Designing a nanobody against excinuclease ABC subunit C

The target is excinuclease ABC subunit C from Candidatus Giovannonibacteria, possibly a single domain of it.

Target sequence: MYFVYVLQSQKDGIIHIGSTGNVEKRLLAHNAGKVSYTKHKKPWQLIYREEVRDKHRAFSLERFYKTPQGQSILKKKIESKSQA

Starting nanobody, numbered sequentially along the chain: EVQLQASGGGFVQPGGSLRLSCAASGYIFSSRVMGWFRQAPGKEREFVSAITSGSGGTTYYADSVKGRFTISRDNSKNTVYLQMNSLRAEDTATYYCAPAWRFESSTRFVPFDYWGQGTQVTVSS

Predicted complex (target, then binder):
Amino acid sequence: MYFVYVLQSQKDGIIHIGSTGNVEKRLLAHNAGKVSYTKHKKPWQLIYREEVRDKHRAFSLERFYKTPQGQSILKKKIESKSQA
Amino acid sequence: EVQLQASGGGFVQPGGSLRLSCAASGYIFSSRVMGWFRQAPGKEREFVSAITSGSGGTTYYADSVKGRFTISRDNSKNTVYLQMNSLRAEDTATYYCAPAWRFESSTRFVPFDYWGQGTQVTVSS
């Protein structure tokens, strides 16, 4: 079981989209500075996660969310989940 | 229902000042980057300013307002403020607040669609 997740930097507001088998462990690694491409923008807040059936689908969905069309869809999903 | 409420707008002469405020529900505000956006008639909504939620809060400004506008936040009141000084006719717009993010390759902030009421700012002689 895999997840696509979205973090927001509390330093500069940029988002990071990733995929992992364990969101809690991955978030701790980002905030501990153990991930080189995100360490300079810590602390990070988890603002969204979505379960995906396997690693390949998670990676494909991650890439889609990085496109303009995917970002529009992702925004709506985040907005709906925050209200629910 | 989204609960974002901007206020403090009005009529002002060029060179004048106004202070806008925006109260938000706690779950929208407390962990979020907050932004101010504005829309003049016949124009698209544009970014004005943003402030992060971290300790001390990092501030961002559109080039057109740098040095004139100051964003701040009071986390105990779930409120973000915009102090607008040296106002000009081109600042005339409806001002909105929203939580915001920016994409990896972008320097501009994009608002979440949690729009509440805007507040009208009109600068004319």

Nothing here is measured experimentally: all structures and binding effects are computational predictions.

Step 1. The edit is glycine in place of the binder's Ser105, in CDR3, whose contacts are unknown because the starting design cannot be placed reliably on the target. After this edit, the binder is predicted to bind tighter, and it becomes the current lead. Gly105 makes no lasting contact with the target, so the benefit may come from letting the loop turn more easily.

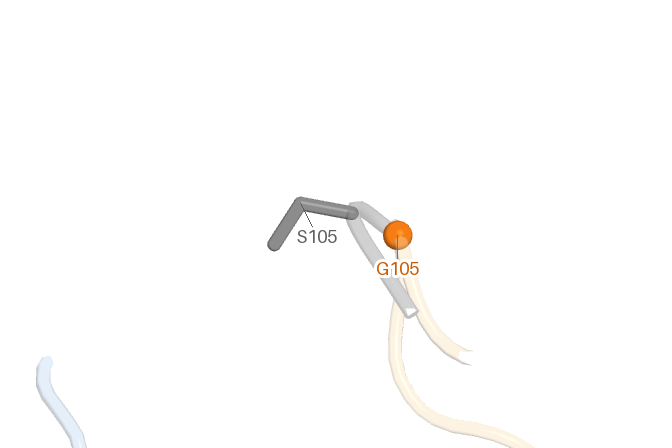
Glycine in place of Ser105, with no target residue near enough to draw; close-ups show old side chains in gray, new ones in orange and target residues in blue. The close-ups each come from a single predicted structure, whose polar contacts are dashed; a bond that most other predictions lack is treated as absent in the text.

Step 2. Next comes glutamine in place of Trp101, a CDR3 residue resting against the target's Ile15, Lys75 and Ile78. This edit is expected to lower affinity sharply and is dropped. The complex no longer has a reliable arrangement. The isoleucines and the lysine's hydrocarbon stem form a greasy patch that a polar amide probably covers poorly.

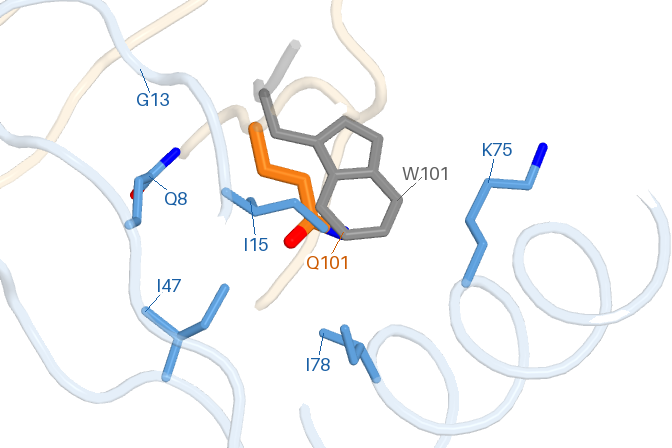
Glutamine in place of Trp101, with target Ile15, Lys75 and Ile78.

Step 3. Phenylalanine goes in place of Tyr114, which lies against the target's Glu79 at the end of CDR3. The prediction points to little change in affinity, and the lead stands. Phe114 touches Glu79, Ser82 and Gln83, and the binder's Asp113 gains a salt bridge to target Lys75. The tyrosine hydroxyl appears dispensable.

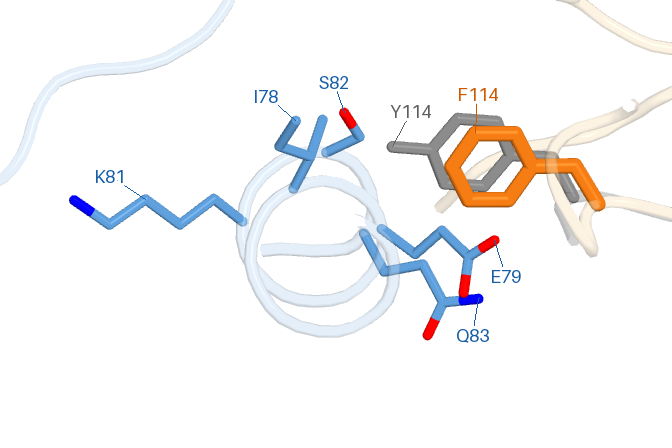
Phenylalanine in place of Tyr114, with target Glu79, Ser82 and Gln83.

Step 4. This step pairs serine in place of Thr52 with phenylalanine in place of Trp101. Thr52, in CDR2, hydrogen-bonds to the backbone of target Gln10 and touches Lys11 and Asp12, while Trp101 covers the greasy patch. In the model the pair neither helps nor hurts, and it is not kept. Ser52 retains the hydrogen bond and Lys11 but loses Asp12; Phe101 retains Ile15 and Lys75 but loses Ile78. Each seems to preserve the essential chemistry, a hydroxyl or a ring.

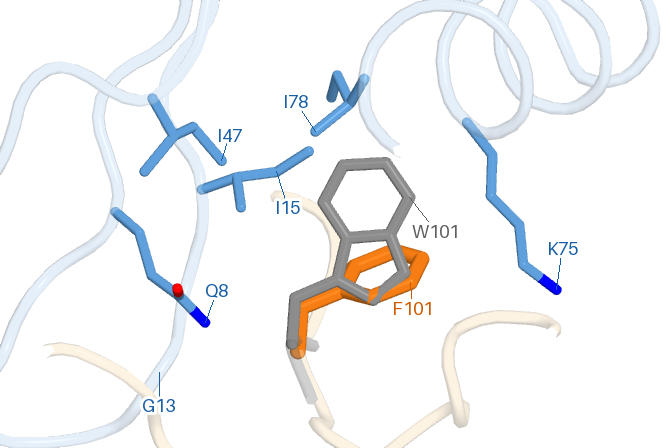
Phenylalanine in place of Trp101, with target Ile15, Lys75 and Ile78.

Step 5. The edit is glycine in place of Ser53, a CDR2 residue that only brushes target Gln10. Predicted binding is equivalent to that of the current lead, which stays. The binder shifts, and Gly53 forms a backbone hydrogen bond with target Asp12. CDR1 gains contacts with Gln10 and Gly13, while the binder loses others with Gln8 and Ile47. Gains and losses plausibly cancel.

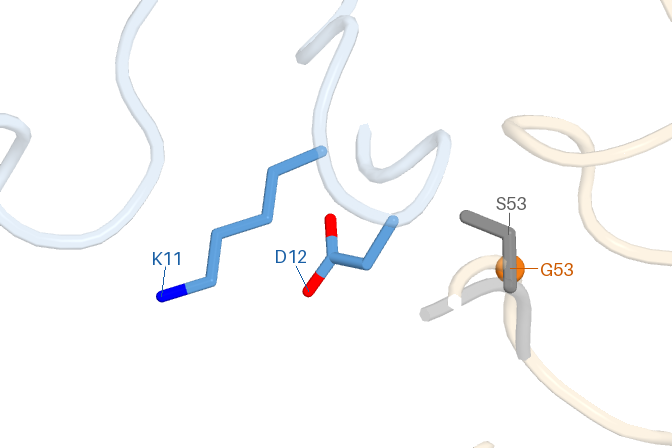
Glycine in place of Ser53 near target Lys11 and Asp12, with the old binder laid onto the new pose.

Step 6. Lysine goes in place of Thr52, which sits against the target loop from Gln10 to Asp12. The modelled complex is far looser than with the current lead, and the edit is discarded. No dependable binding geometry emerges. Since serine was tolerated in step 4, the site probably suits a small hydroxyl; lysine removes that group and brings bulk and positive charge near target Lys11.

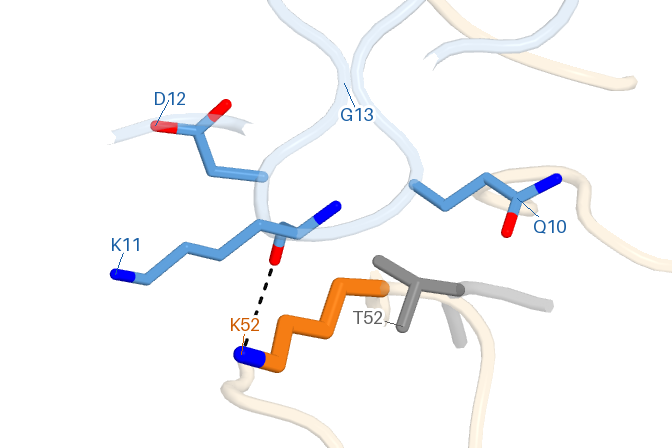
Lysine in place of Thr52, with target Gln10, Lys11, Asp12 and Gly13.

Step 7. Now asparagine goes in place of Gly105, which has no persistent target contact. After this edit, the binder is predicted to bind as before, so glycine remains. Asn105 also stays clear of the target, though the binder's Arg102 picks up contact with Gly13. Asparagine and glycine both accept unusual backbone angles, which fits a role in shaping the turn.

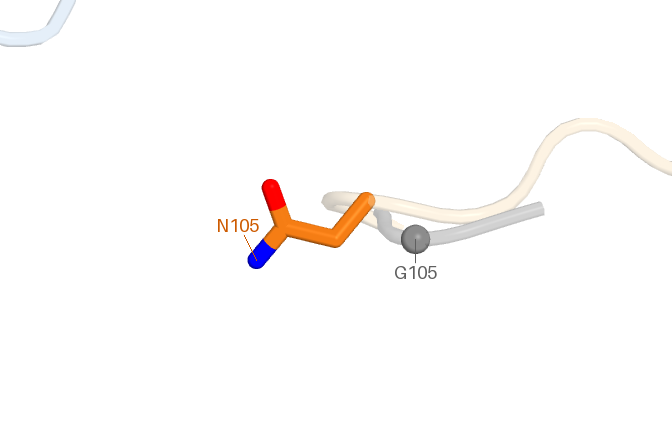
Asparagine in place of Gly105, with no target residue near enough to draw.

Step 8. The CDR3 edits are aspartate in place of Trp101 and tryptophan in place of Arg102. Beside the ring of Trp101, Arg102 forms a salt bridge and hydrogen bond with target Asp12, touches Ile14 and pairs its backbone with Gly13 and Ile15, though it lies near the like-charged Lys41. Together the edits are expected to lower affinity greatly, and both are dropped. The model finds no trustworthy placement. Putting a charge on the greasy patch or removing the salt bridge could each be responsible.

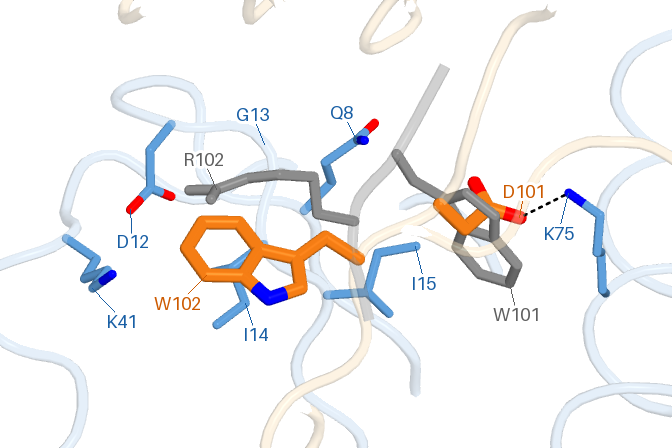
Aspartate in place of Trp101 and tryptophan in place of Arg102, with target Asp12, Ile14, Ile15 and Lys75.

Step 9. Valine goes in place of Tyr114, the ring against target Glu79. The forecast is for no real change in affinity, and the lead holds. Val114 makes no regular target contact. Binder Phe112 takes over from Arg32 in touching Ile47, Val33 leaves Gln8, and Pro111 loses its backbone hydrogen bond to Lys75. The ring at 114 seems to contribute little.

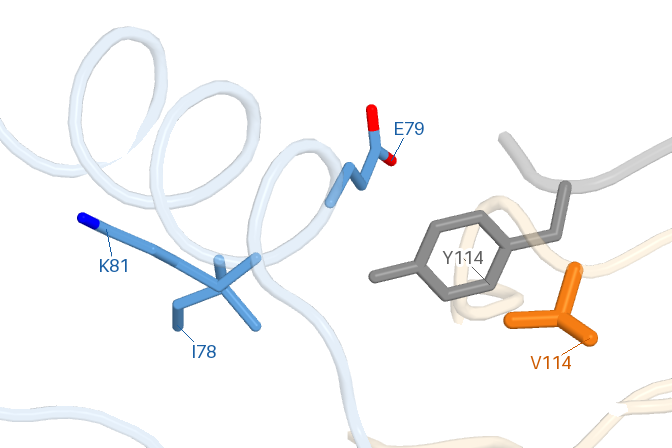
Valine in place of Tyr114, with target Ile78, Glu79 and Lys81.

Step 10. The edit is glutamine in place of Arg32, a CDR1 residue leaning on target Ile47. Computed binding is neither helped nor hurt, and arginine stays. Gln32 merely grazes Gln8, Gln45 and Ile47, suggesting that neither the charge nor close packing matters much here.

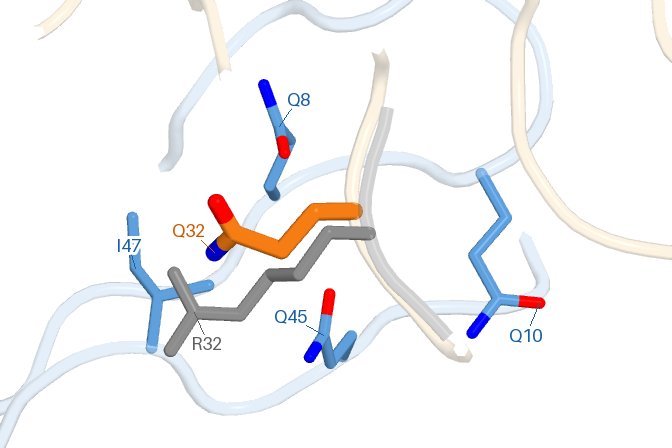
Glutamine in place of Arg32, with target Gln8, Gln45 and Ile47.

Step 11. Glutamate goes in place of Tyr114, the neighbor of target Glu79. Against the current lead, predicted binding is equivalent, and the edit is not kept. Glu114 stays off the target, which may spare it repulsion from Glu79. The contacts lost in step 9 go again, while binder Val33 gains Gln10 and Trp101 gains Gln8.

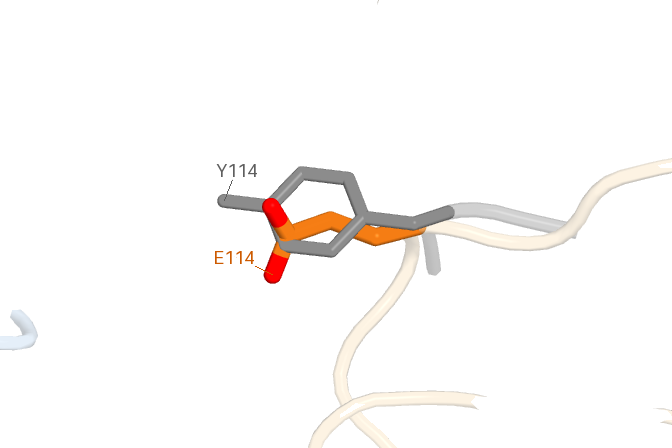
Glutamate in place of Tyr114, with the old binder laid onto the new pose and no target residue near enough to draw.

Step 12. This step combines phenylalanine in place of Trp101 with tryptophan in place of Phe109, both in CDR3. Trp101 covers target Ile15, Lys75 and Ile78, whereas Phe109 just skims Asp12 and Gly13. The complex is predicted to be far tighter, and both edits enter the current lead. Phe101 holds Ile15 and Lys75, and Trp109 settles onto Gly13. Binder Asp113 gains the salt bridge to Lys75, while Arg32 leaves Ile47. A broad ring may suit the exposed backbone at a glycine, but this step alone cannot divide the credit.

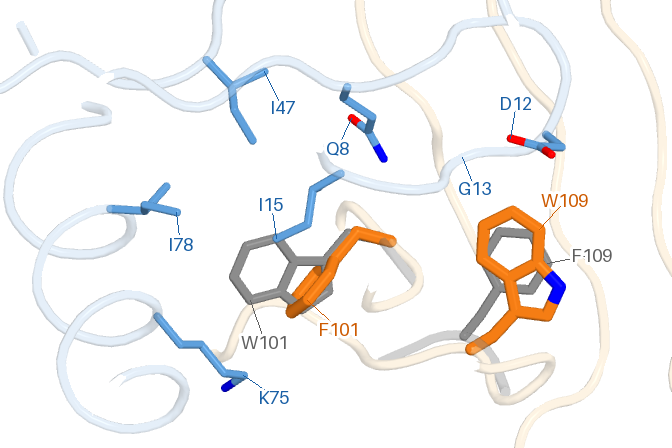
Phenylalanine in place of Trp101 and tryptophan in place of Phe109, with target Gly13, Ile15 and Lys75.

Step 13. Tryptophan returns in place of Phe101, which contacts target Ile15 and Lys75. After this edit, the binder is expected to bind more loosely, so phenylalanine stays. Trp101 additionally reaches Ile47 and Ile78, but binder Tyr114 loses a hydrogen bond to the Glu79 backbone. With Trp109 present, the smaller ring evidently contributes, perhaps by letting the loop seat better. Touching more of the target is no guarantee of a better fit.

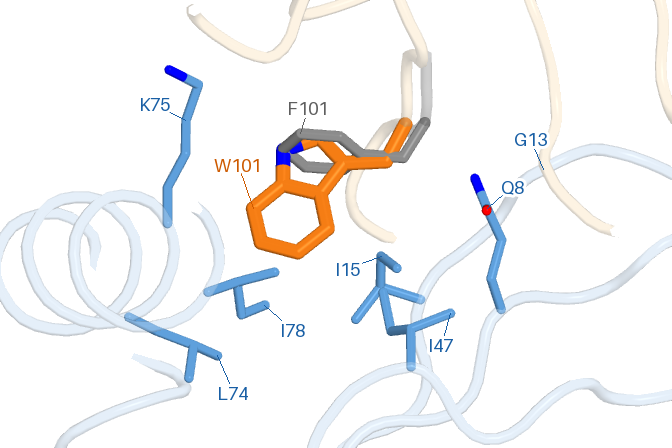
Tryptophan in place of Phe101, with target Ile15, Ile47, Lys75 and Ile78.

Step 14. Threonine goes in place of both Val33, which touches target Gln8 from CDR1, and Ser53, which in this lead hydrogen-bonds to Gln10. The pair is expected to leave affinity intact and is not adopted. Both threonines make only glancing contact. Binder Thr52 moves its hydrogen bond from the Gln10 backbone to that of Lys11, Tyr60 leaves Asp12, and Tyr114 loses its bond to Glu79. The contacts do not explain why these losses cost so little.

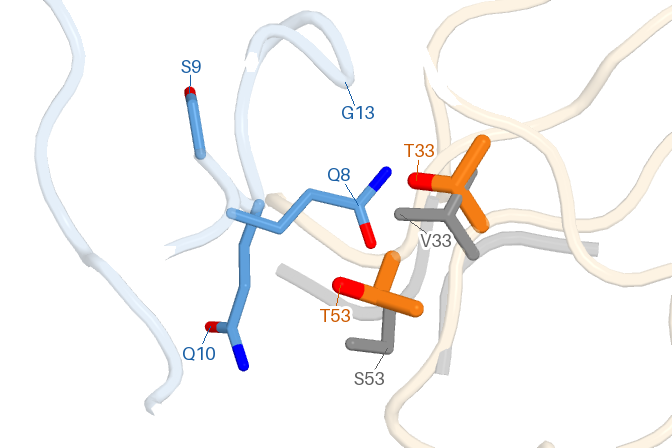
Threonine in place of Val33 and Ser53, with target Gln8, Ser9, Gln10 and Gly13.

Step 15. The edits are alanine in place of Gly54, which scarcely meets target Gln10 from CDR2, and glutamine in place of Asp113 in CDR3. Asp113 forms the salt bridge to Lys75 and a backbone hydrogen bond to Glu79, despite their like charges. The prediction signals a large loss of affinity, and neither edit is kept. Ala54 gains packing and a backbone hydrogen bond with Gln10, but Gln113 only rests on Glu79. Binder Phe112 leaves Lys75, and Tyr114 loses hydrogen bonds to Glu79 and Ser82. A weakened grip on the target's helix is a plausible cause, though Ala54 may share the blame.

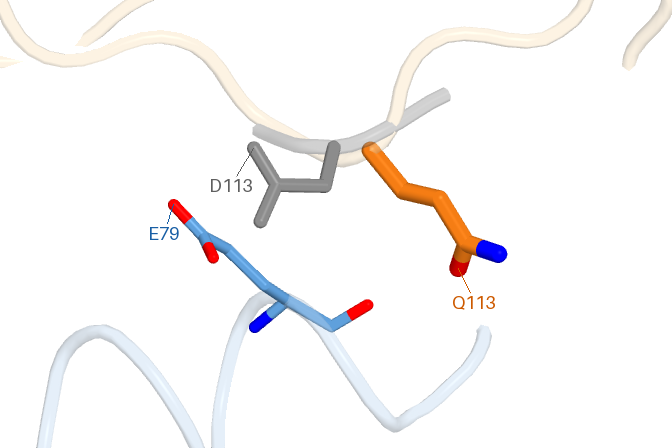
Glutamine in place of Asp113 beside target Glu79, with the old binder laid onto the new pose.

Step 16. Leucine goes in place of Arg32, which now lightly touches target Gln10 and Gln45. In the model this hurts binding, and the lead is unchanged. Leu32 does pack against Ile47, so the contacts do not explain the loss. Given the earlier tolerance of glutamine, the position may prefer a polar side chain.

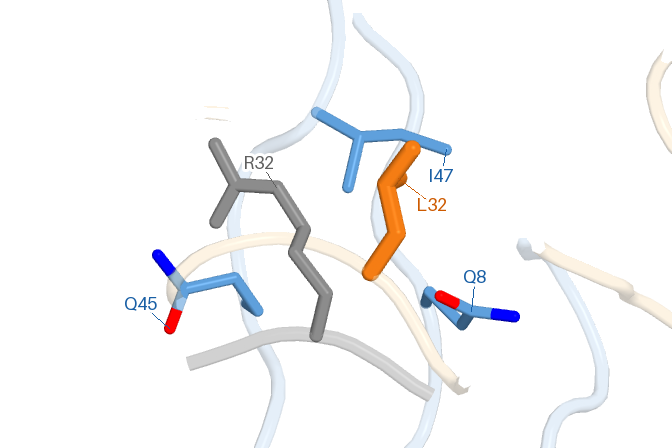
Leucine in place of Arg32, with target Gln8, Gln45 and Ile47.

Step 17. The edit is tryptophan in place of Phe103, a CDR3 residue touching target Ile15 and Gln71. Predicted binding is stronger than with the current lead, and the edit is carried forward. Trp103 keeps Gln71 but gives up Ile15. Its broader, slightly polar ring may suit the glutamine better, although the contacts alone do not show why.

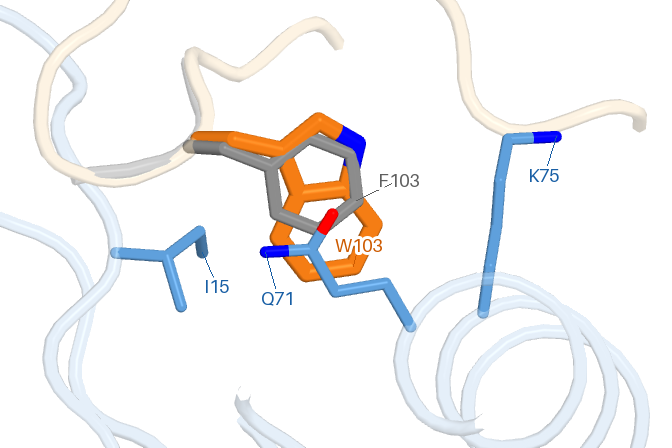
Tryptophan in place of Phe103, with target Ile15, Gln71 and Lys75.

Step 18. Proline goes in place of Gly26, a CDR1 residue with no sustained target contact. The modelled complex is no different in strength, and glycine stays. Pro26 also remains away from the target, and binder Ser31 loses a hydrogen bond to Gln45, apparently at little cost.

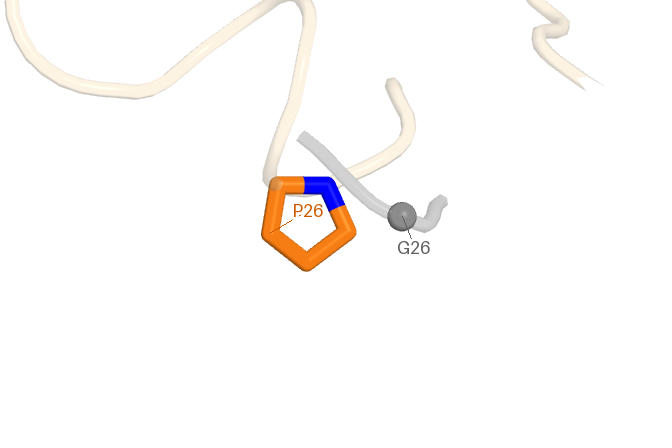
Proline in place of Gly26, with the old binder laid onto the new pose and no target residue near enough to draw.

The best design overall comes from step 17 and carries Phe101, Trp103, Gly105 and Trp109. It is predicted to bind far better than the start, with a confidently modelled interface.

Final sequence: EVQLQASGGGFVQPGGSLRLSCAASGYIFSSRVMGWFRQAPGKEREFVSAITSGSGGTTYYADSVKGRFTISRDNSKNTVYLQMNSLRAEDTATYYCAPAFRWEGSTRWVPFDYWGQGTQVTVSS

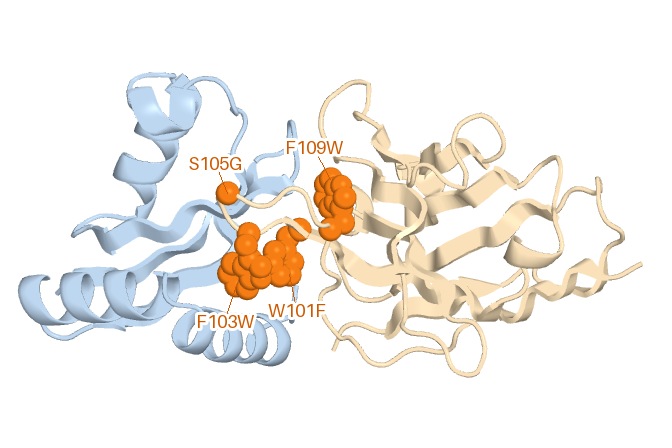
The final complex, with the target pale blue, the binder pale orange and side chains that differ from the start as orange spheres.

The predictions favor an interface carried mainly by the binder's CDR3, with aromatic rings at several points. Position 101 needs a ring over target Ile15 and Lys75, preferably phenylalanine when Trp109 lies on Asp12 and Gly13. Tryptophan suits position 103 against Gln71, and Phe112, never varied, covers Ile47, Lys75, Ile78 and Glu79.

Polar contacts surround these rings. Binder Arg102 pairs with target Asp12 and Asp113 with Lys75; both look worth keeping, though each was changed only alongside another edit. Glu104, also untested, hydrogen-bonds to Tyr37. The models favor a small hydroxyl at binder position 52 for the Gln10 backbone and glycine or asparagine at 105, while 53 and 114 appear permissive. They argue against a polar or charged side chain at 101, lysine at 52 and leucine at 32.